Student: This site on a bacterial ketosteroid isomerase-like protein mixes greasy methionines, prolines and aromatic rings with acidic side chains. How can a nanobody cover the nonpolar surface while accommodating the charges?

The target is: MSDTLDTTSSTTTDALSDELRARDAAWSAAASSGAPLEEVLEYWSDDAVVVPPGMDEVRGKDALRAYVTASTAIPGFRISWETGDIELSDDGSMAWIRGTNRVEMTGEDGTPVVMEGRVLTTWRREGGTWRCTNDIWNAGG

The starting nanobody, numbered sequentially along its chain, is: QVQLVESGGGLVQPGRSLRLSCAASGYDVELAIVAWYRQAPGKQRELVASIYIYGLTYYADSVKGRFTISRDNGKNTVYLQMNSLKPEDTAVYYCNVKTNEYWGQGTQVTVSS

Predicted starting complex, target first:
Amino acid sequence: MSDTLDTTSSTTTDALSDELRARDAAWSAAASSGAPLEEVLEYWSDDAVVVPPGMDEVRGKDALRAYVTASTAIPGFRISWETGDIELSDDGSMAWIRGTNRVEMTGEDGTPVVMEGRVLTTWRREGGTWRCTNDIWNAGG
Amino acid sequence: QVQLVESGGGLVQPGRSLRLSCAASGYDVELAIVAWYRQAPGKQRELVASIYIYGLTYYADSVKGRFTISRDNGKNTVYLQMNSLKPEDTAVYYCNVKTNEYWGQGTQVTVSS
């Protein structure tokens, strides 16, 4: 009884964590490979908030669509990230991820401009899938 | 329809300052690469400064340390603060949204000794 419940809970949490790690990695792959815009946006919740360095908050899907469209139109723009630590809430309904990212652009003199950053995202279960609700990052120098 | 309106030019003595403004409508300057160019009589247009997404900036060597580009998202405006002006800075200054190739009409800066 208690042993069974503990084992089941631990296994369920591990499965949800593995699912989130795979989903975040798939999102990074989609973004870095130039996947269709709506595929990339699907990872955010409808009410998501993104706080990029040096910019105002980008709130909700309409604003996020404009943000991604504009950033990907910049010459040489490419973004990718790596999933680091994951922690789930006890009931598995929410999680956070700490990770790192990398943004590249072509500078005015034709040389690459690279920004490496630190990222914190929060996630919520919605209809059996993980969606990102908050996405804040800053440049690490 | 995107429009860019430059202002703030004028006649100034060497060593003085001016601040140019590029007010945009129909486009969000925070999401753009906005650049200032200048063209002196008989010369080709040359890049002066740019501001990128995430607040990154670029300056031509001839203006580094003297000019500062910035933006005010609430006013949808990009500024060029020009300090320690020299006669060589005399030109028509234009702002440009590089991702969509929109240009303003220009503002004259004249630095006369």

Tutor: We can judge by mutating the binder and comparing each mutant with the running best. Every structure and binding effect here is computed rather than measured.

Student: Take L31H, S50N, Y54R and Y58R. In CDR1, L31 touches target A66, Y67 and A70. In CDR2, S50 and Y58 meet target E108, while Y54 occupies a pocket including target P52, M55, Y67, M115 and W137. Does this mutant lose affinity?

Tutor: Yes, predicted affinity falls sharply, and no reliable bound pose emerges. Putting polar or charged groups against nonpolar surface is a plausible cause, but no single mutation can be blamed.

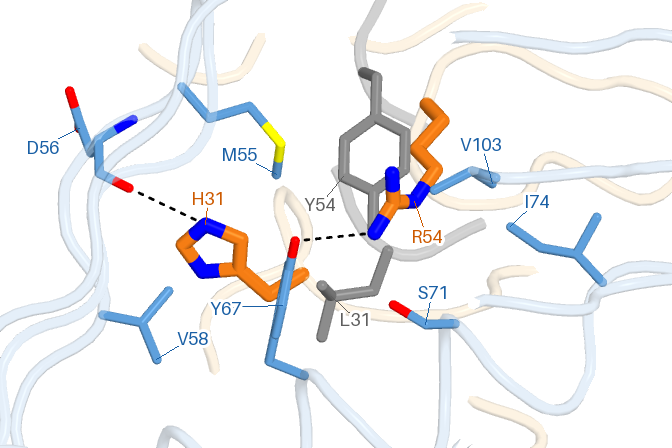
Y54R and L31H near target M55, Y67 and I74, with old side chains gray, new ones orange and target residues blue. These views use one predicted model apiece and draw its polar contacts as dashes; the text follows the consensus of the predictions, so the two can differ.

Student: Binder E30 touches target M55 and hydrogen-bonds to target D56's backbone, Y52 hydrogen-bonds to target E108, and V29 and N100 make no lasting contact. Should I expect V29I, E30S, Y52F and N100G to leave binding intact, or change it?

Tutor: Leave it about intact, by prediction. S30 loses hold of the target, and F52 rests against target E108 without hydrogen bonds. Removing a negative charge near target D56 may offset those losses. The starting design stays.

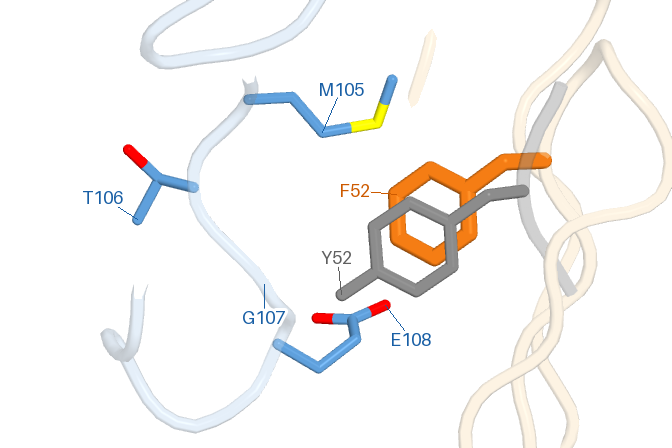
Y52F beside target M105, G107 and E108.

Student: Is E30Q alone, changing that glutamate beside target M55 and D56, neutral for binding?

Tutor: No, it's predicted to be beneficial, and becomes the running best. Q30 keeps the backbone hydrogen bond and settles against target D56, probably because an amide escapes the repulsion between two carboxylates. Binder Y54 also switches its hydrogen bond from target Y67 to S71.

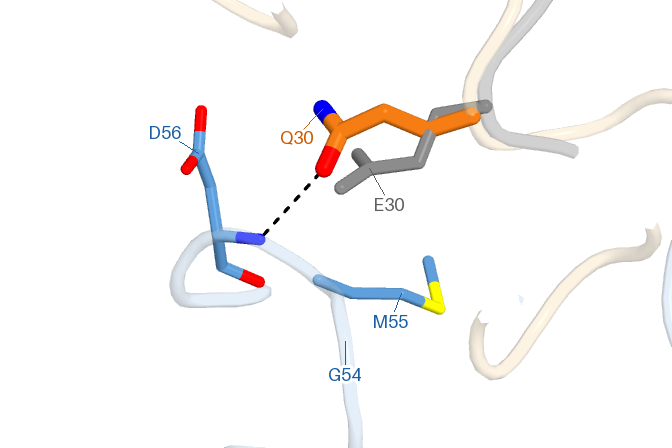
E30Q beside target G54, M55 and D56.

Student: Binder Y52 and Y58 contact target E108, I53 lies against target M55, Y67 and I74, and Y54 fills the pocket. Does the mutant with Y52L, I53K, Y54N and Y58H enhance binding?

Tutor: No, it greatly reduces predicted binding, leaving no convincing complex. Losing three tyrosines while placing lysine against a greasy patch probably sacrifices too much packing.

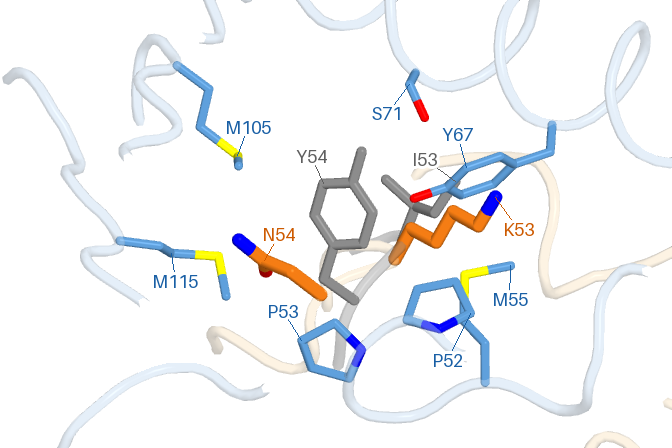
Y54N and I53K, laid onto the earlier design's pose, near target M55, Y67 and M115.

Student: Suppose L31Q, I53F, Y54G and Y58R go in. L31 touches target A70, I53 that greasy patch, Y54 the pocket and Y58 target E108. What happens to binding?

Tutor: Modelled binding decreases steeply, with no dependable pose. Glycine offers the pocket no side chain, which may matter, though the other mutations could contribute.

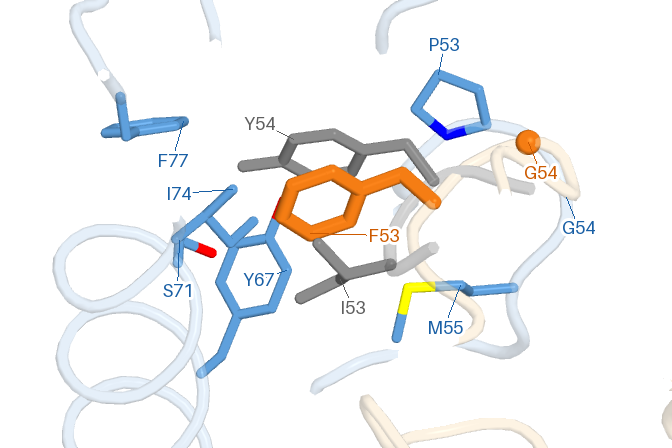
Y54G and I53F near target M55, Y67, I74 and F77.

Student: Binder L56, in CDR2, leans on target M105 and M115. Does L56V give better affinity than the running best has?

Tutor: No, predicted affinity is about equal, so leucine stays. Valine reaches both methionines, suggesting that a smaller nonpolar side chain suffices.

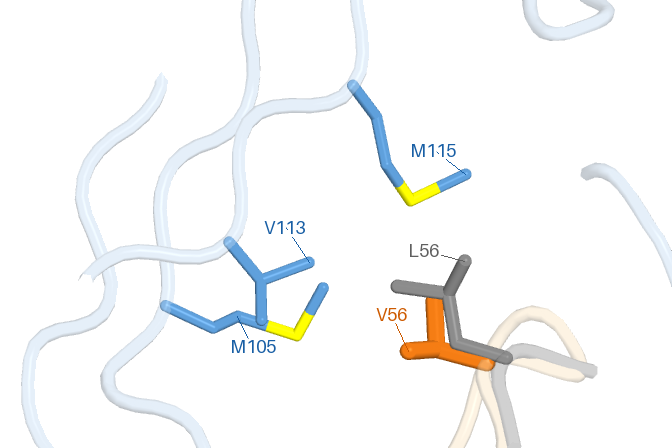
L56V beside target M105, V113 and M115.

Student: Binder Y54 sits among the pocket's methionines and rings, hydrogen-bonding to target S71. Does the Y54N mutant lose affinity?

Tutor: Yes, much of the predicted affinity is lost, along with any credible pose. This mutation stands alone, so it implicates position 54 directly. Asparagine can hydrogen-bond, but probably cannot replace the ring's broad nonpolar face.

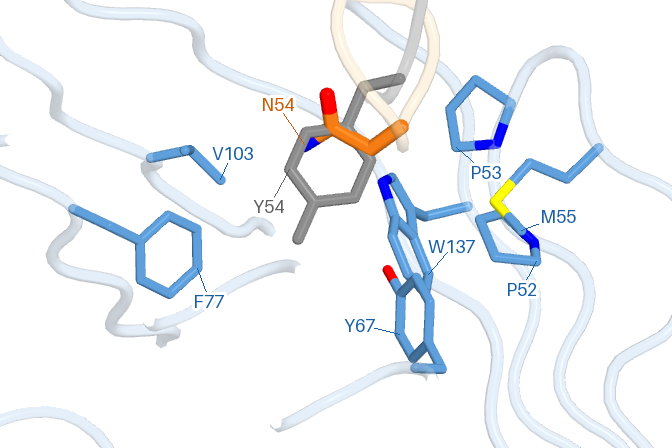
Y54N among target P52, M55, Y67, F77 and W137.

Student: Binder G55, next along CDR2, only grazes target P53. Should I expect G55R to leave binding intact, or change it?

Tutor: Change it for the worse, in the model. R55 touches target G54 and hydrogen-bonds to its backbone, while binder Y54 loses contact with target F77 and trades its hydrogen bond from target S71 to Y67. A charge at the pocket's rim may be costly, but the contacts give no clear explanation.

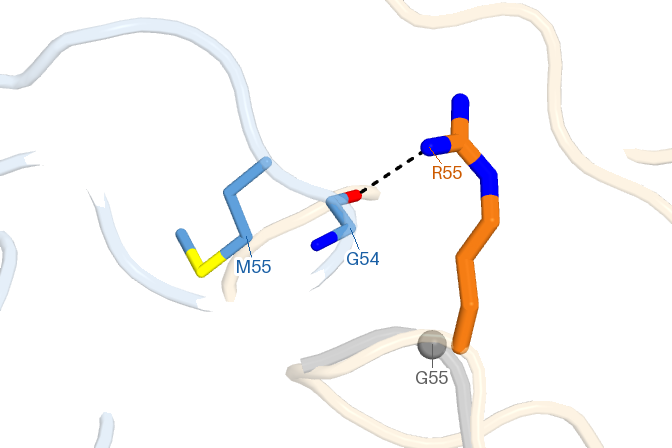
G55R beside target G54 and M55.

Student: In CDR1, I33 skims target P75 and E108. Binder Y52 hydrogen-bonds to that glutamate, Y54 fills the pocket, and L56 meets target M105 and M115. Is combining I33Y, Y52S, Y54N and L56N neutral?

Tutor: No, it's predicted to be highly detrimental, and the binder finds no trustworthy placement. Y54N alone does similar damage, so we learn little about its companions.

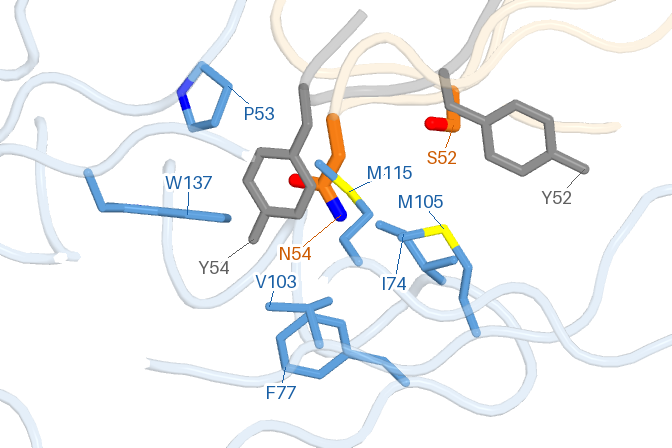
Y54N and Y52S, laid onto the earlier design's pose, near target M105, M115 and W137.

Student: Consider I53L, Y54F, G55L and L56V. I53 touches target M55, Y67 and I74, Y54 the pocket, G55 just the edge of target P53, and L56 target M105 and M115. Does this mutant enhance binding?

Tutor: Yes, it enhances predicted binding, and all four mutations join E30Q in the running best. L53 meets target A70 and I74, F54 fills the pocket without a hydroxyl, and V56 keeps both methionines. L55 rests on target G54, whose backbone gains a hydrogen bond from binder framework residue N73. The loop may fit better overall, though no mutation earns individual credit.

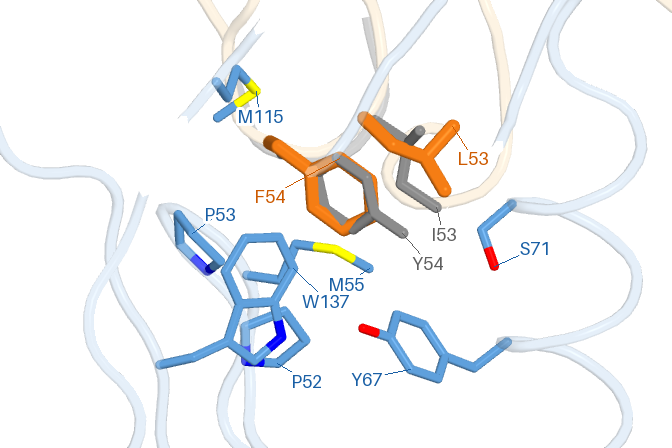
Y54F and I53L among target P52, M55, Y67 and W137.

Student: Binder F54 now contacts target P52, P53, M55, Y67, M115 and W137. What happens to binding with F54S?

Tutor: Computed binding decreases greatly. Serine retains only target P53, the pose shifts, and binder S50 and Y52 lose hydrogen bonds to target E108. The ring seems to position the rest of the loop too.

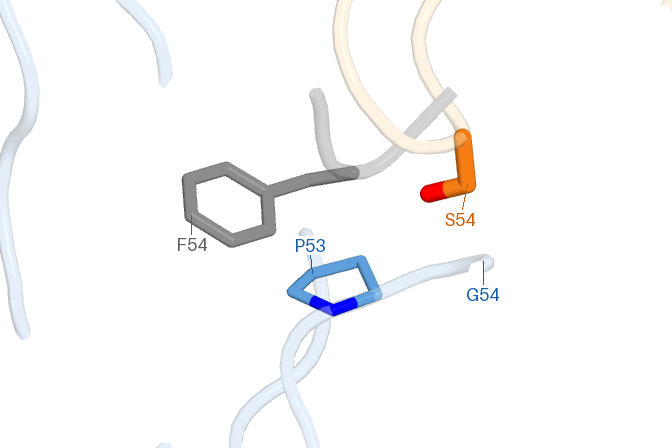
F54S near target P53 and G54, with the old binder laid onto the new pose.

Student: Binder I33, Y52 and Y58 surround target E108, with Y52 hydrogen-bonding to it, while F54 holds the pocket. Do I33L, Y52R, F54Y and Y58I give better affinity than the running best has?

Tutor: No, predicted affinity is poorer. L33 and I58 touch target E108, but R52 contacts only target I74, forming no salt bridge. Y54 still fills the pocket and hydrogen-bonds to target Y67. Losing the bond from position 52 might contribute, although the earlier mutant containing Y52F tolerates that.

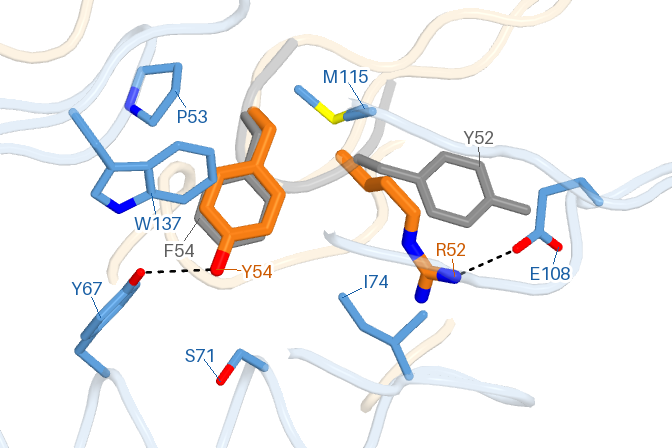
F54Y and Y52R near target Y67, I74, E108 and W137.

Student: Binder L31 and L53 lie along the target helix around A70, I33 brushes target E108, and Y58 rests against it. Does the mutant with L31Y, I33D, L53F and Y58L lose affinity?

Tutor: Yes, a large loss is predicted. The new rings still touch the helix, and L58 meets target G107 and E108. But D33 puts a negative charge near that glutamate, which loses its hydrogen bond from binder S50 while gaining one from binder Y37. Repulsion is a reasonable suspect, though it isn't isolated.

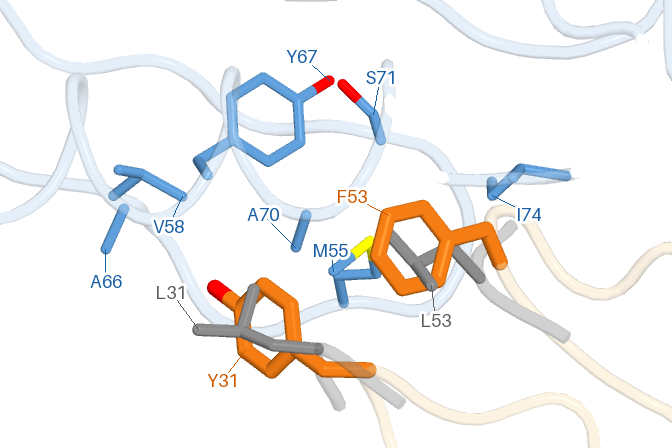
L31Y and L53F beside target Y67, A70, S71 and I74.

Student: Should I expect F54V, replacing the pocket's phenylalanine with another nonpolar residue, to leave binding intact, or change it?

Tutor: Expect a change much for the worse. Like serine, valine reaches only target P53, and the modelled pose moves, breaking hydrogen bonds to target D56 and E108. Greasiness alone appears insufficient without the ring's size and reach.

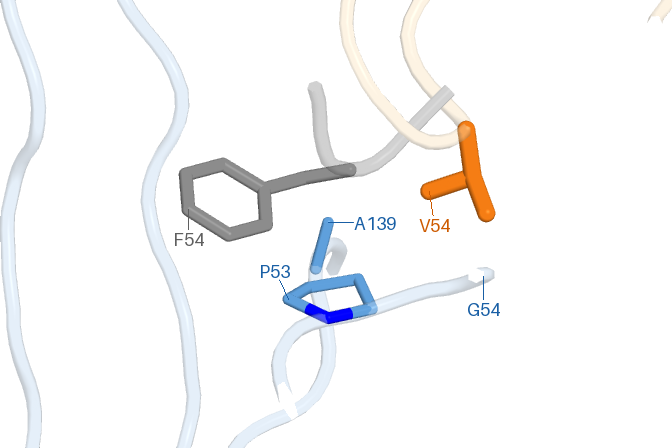
F54V near target P53, G54 and A139, with the old binder laid onto the new pose.

Student: Binder Q30 hydrogen-bonds to target D56, L53 touches target A70 and I74, L55 target G54, and V56 target M105 and M115. Are Q30S, L53I, L55G and V56L neutral together?

Tutor: No, they're strongly detrimental in the prediction. I53 and L56 find nonpolar partners, but S30 and G55 hardly reach the target, and binder R71 and N73 lose their hydrogen bonds to target G54's backbone. A looser grip on that target loop probably contributes.

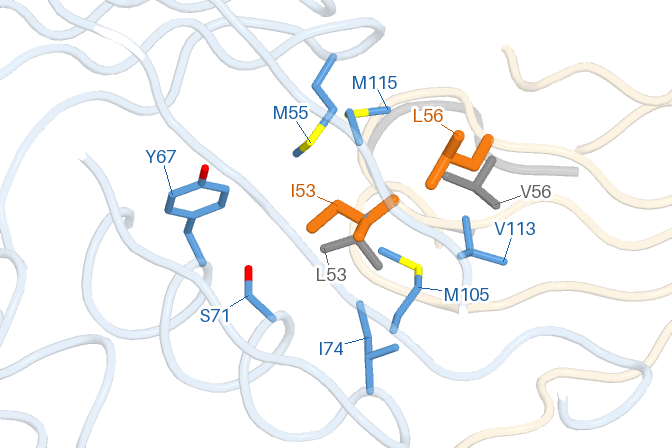
L53I and V56L near target M55, Y67, I74, M105 and M115.

Student: Does L53M, changing only the leucine against target A70 and I74, enhance binding?

Tutor: No, predicted binding is essentially unaltered, and leucine stays. Methionine additionally reaches target M55, Y67 and S71, but the cost of ordering its flexible chain may cancel the extra packing.

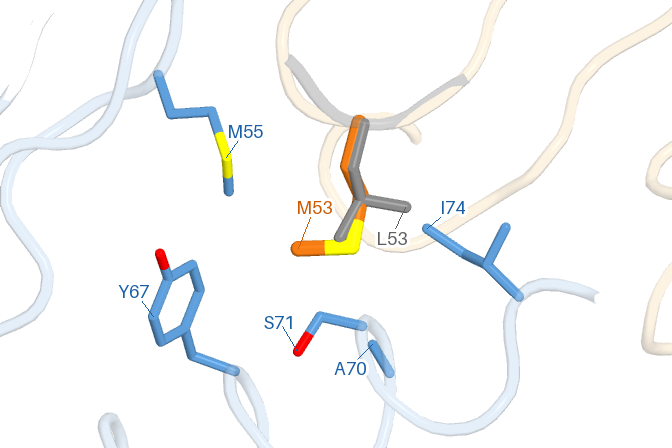
L53M among target M55, Y67, A70, S71 and I74.

Student: With F54 in the pocket, L55 on target G54, V56 on target M105 and M115, and Y58 on target E108, what happens to binding after F54R, L55N, V56E and Y58K?

Tutor: Predicted binding decreases drastically, and no well-defined complex remains. Charges at positions 54 and 56 would have to shed water against largely nonpolar partners, which is probably expensive.

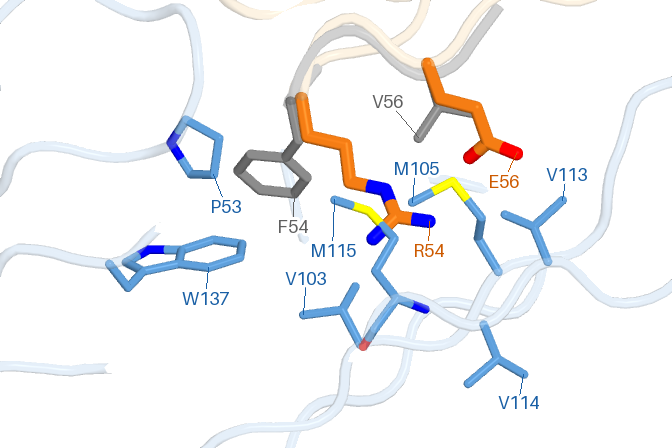
F54R and V56E, laid onto the earlier design's pose, near target M105, M115 and W137.

Student: Binder Q30 holds target D56, L53 the helix, F54 the pocket and Y58 target E108. Do Q30S, L53I, F54Y and Y58I give better affinity than the running best has?

Tutor: No, computed affinity is far poorer. I53 stays by the helix and Y54 in the pocket, but S30 lets go of target D56 and I58 moves to target G107. Binder Y52 trades its hold on target E108's side chain for a backbone hydrogen bond. Weaker contact with both acids may explain the loss.

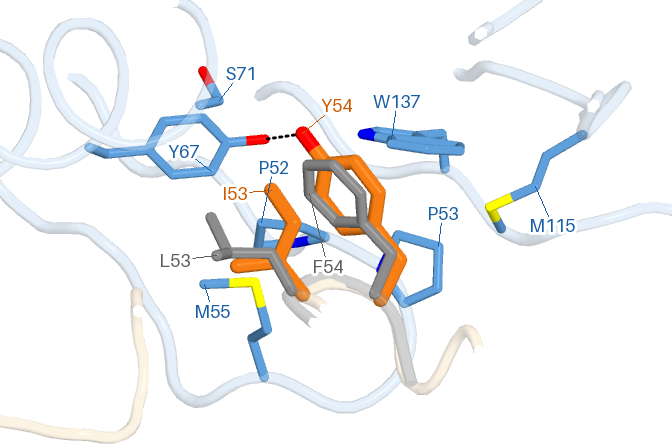
F54Y and L53I among target M55, Y67, S71 and W137.

Student: Which design comes out best overall?

Tutor: The one carrying E30Q, I53L, Y54F, G55L and L56V. It has a confidently modelled interface and is predicted to bind far better than the start.

Its sequence is: QVQLVESGGGLVQPGRSLRLSCAASGYDVQLAIVAWYRQAPGKQRELVASIYLFLVTYYADSVKGRFTISRDNGKNTVYLQMNSLKPEDTAVYYCNVKTNEYWGQGTQVTVSS

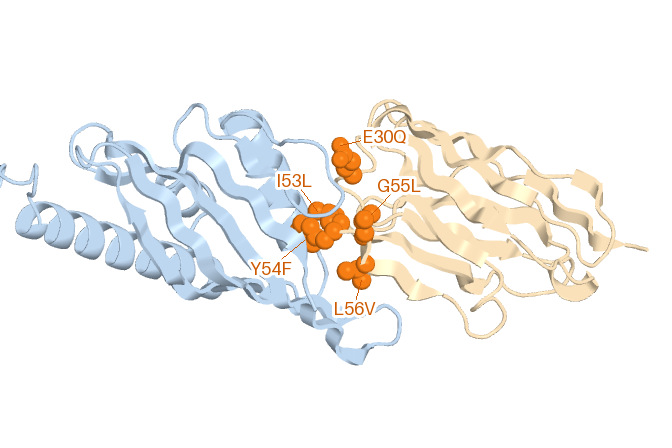
The whole final complex, with the target pale blue, the binder pale orange and side chains that differ from the start as orange spheres.

Student: So what does this target want from a binder?

Tutor: Above all, the predictions favor an aromatic ring at binder position 54, in the pocket formed by target P52, P53, M55, Y67, M115 and W137. Phenylalanine and tyrosine both fit. Around it they favor nonpolar side chains: leucine or methionine at 53, valine or leucine at 56, and leucine at 55, though that last choice is supported only in combination.

Beside target D56, they favor neutral, hydrogen-bonding glutamine at binder position 30. Around target E108, the best design keeps hydrogen bonds from binder S50 and Y52, packing from L47 and Y58, and a salt bridge from K98 in CDR3, although none is tested alone. The predictions argue against small or polar replacements for the ring at 54, arginine at 55 and, less certainly, other charges against the greasy surface. They also favor keeping the binder's acidic side chains away from target D56 and E108.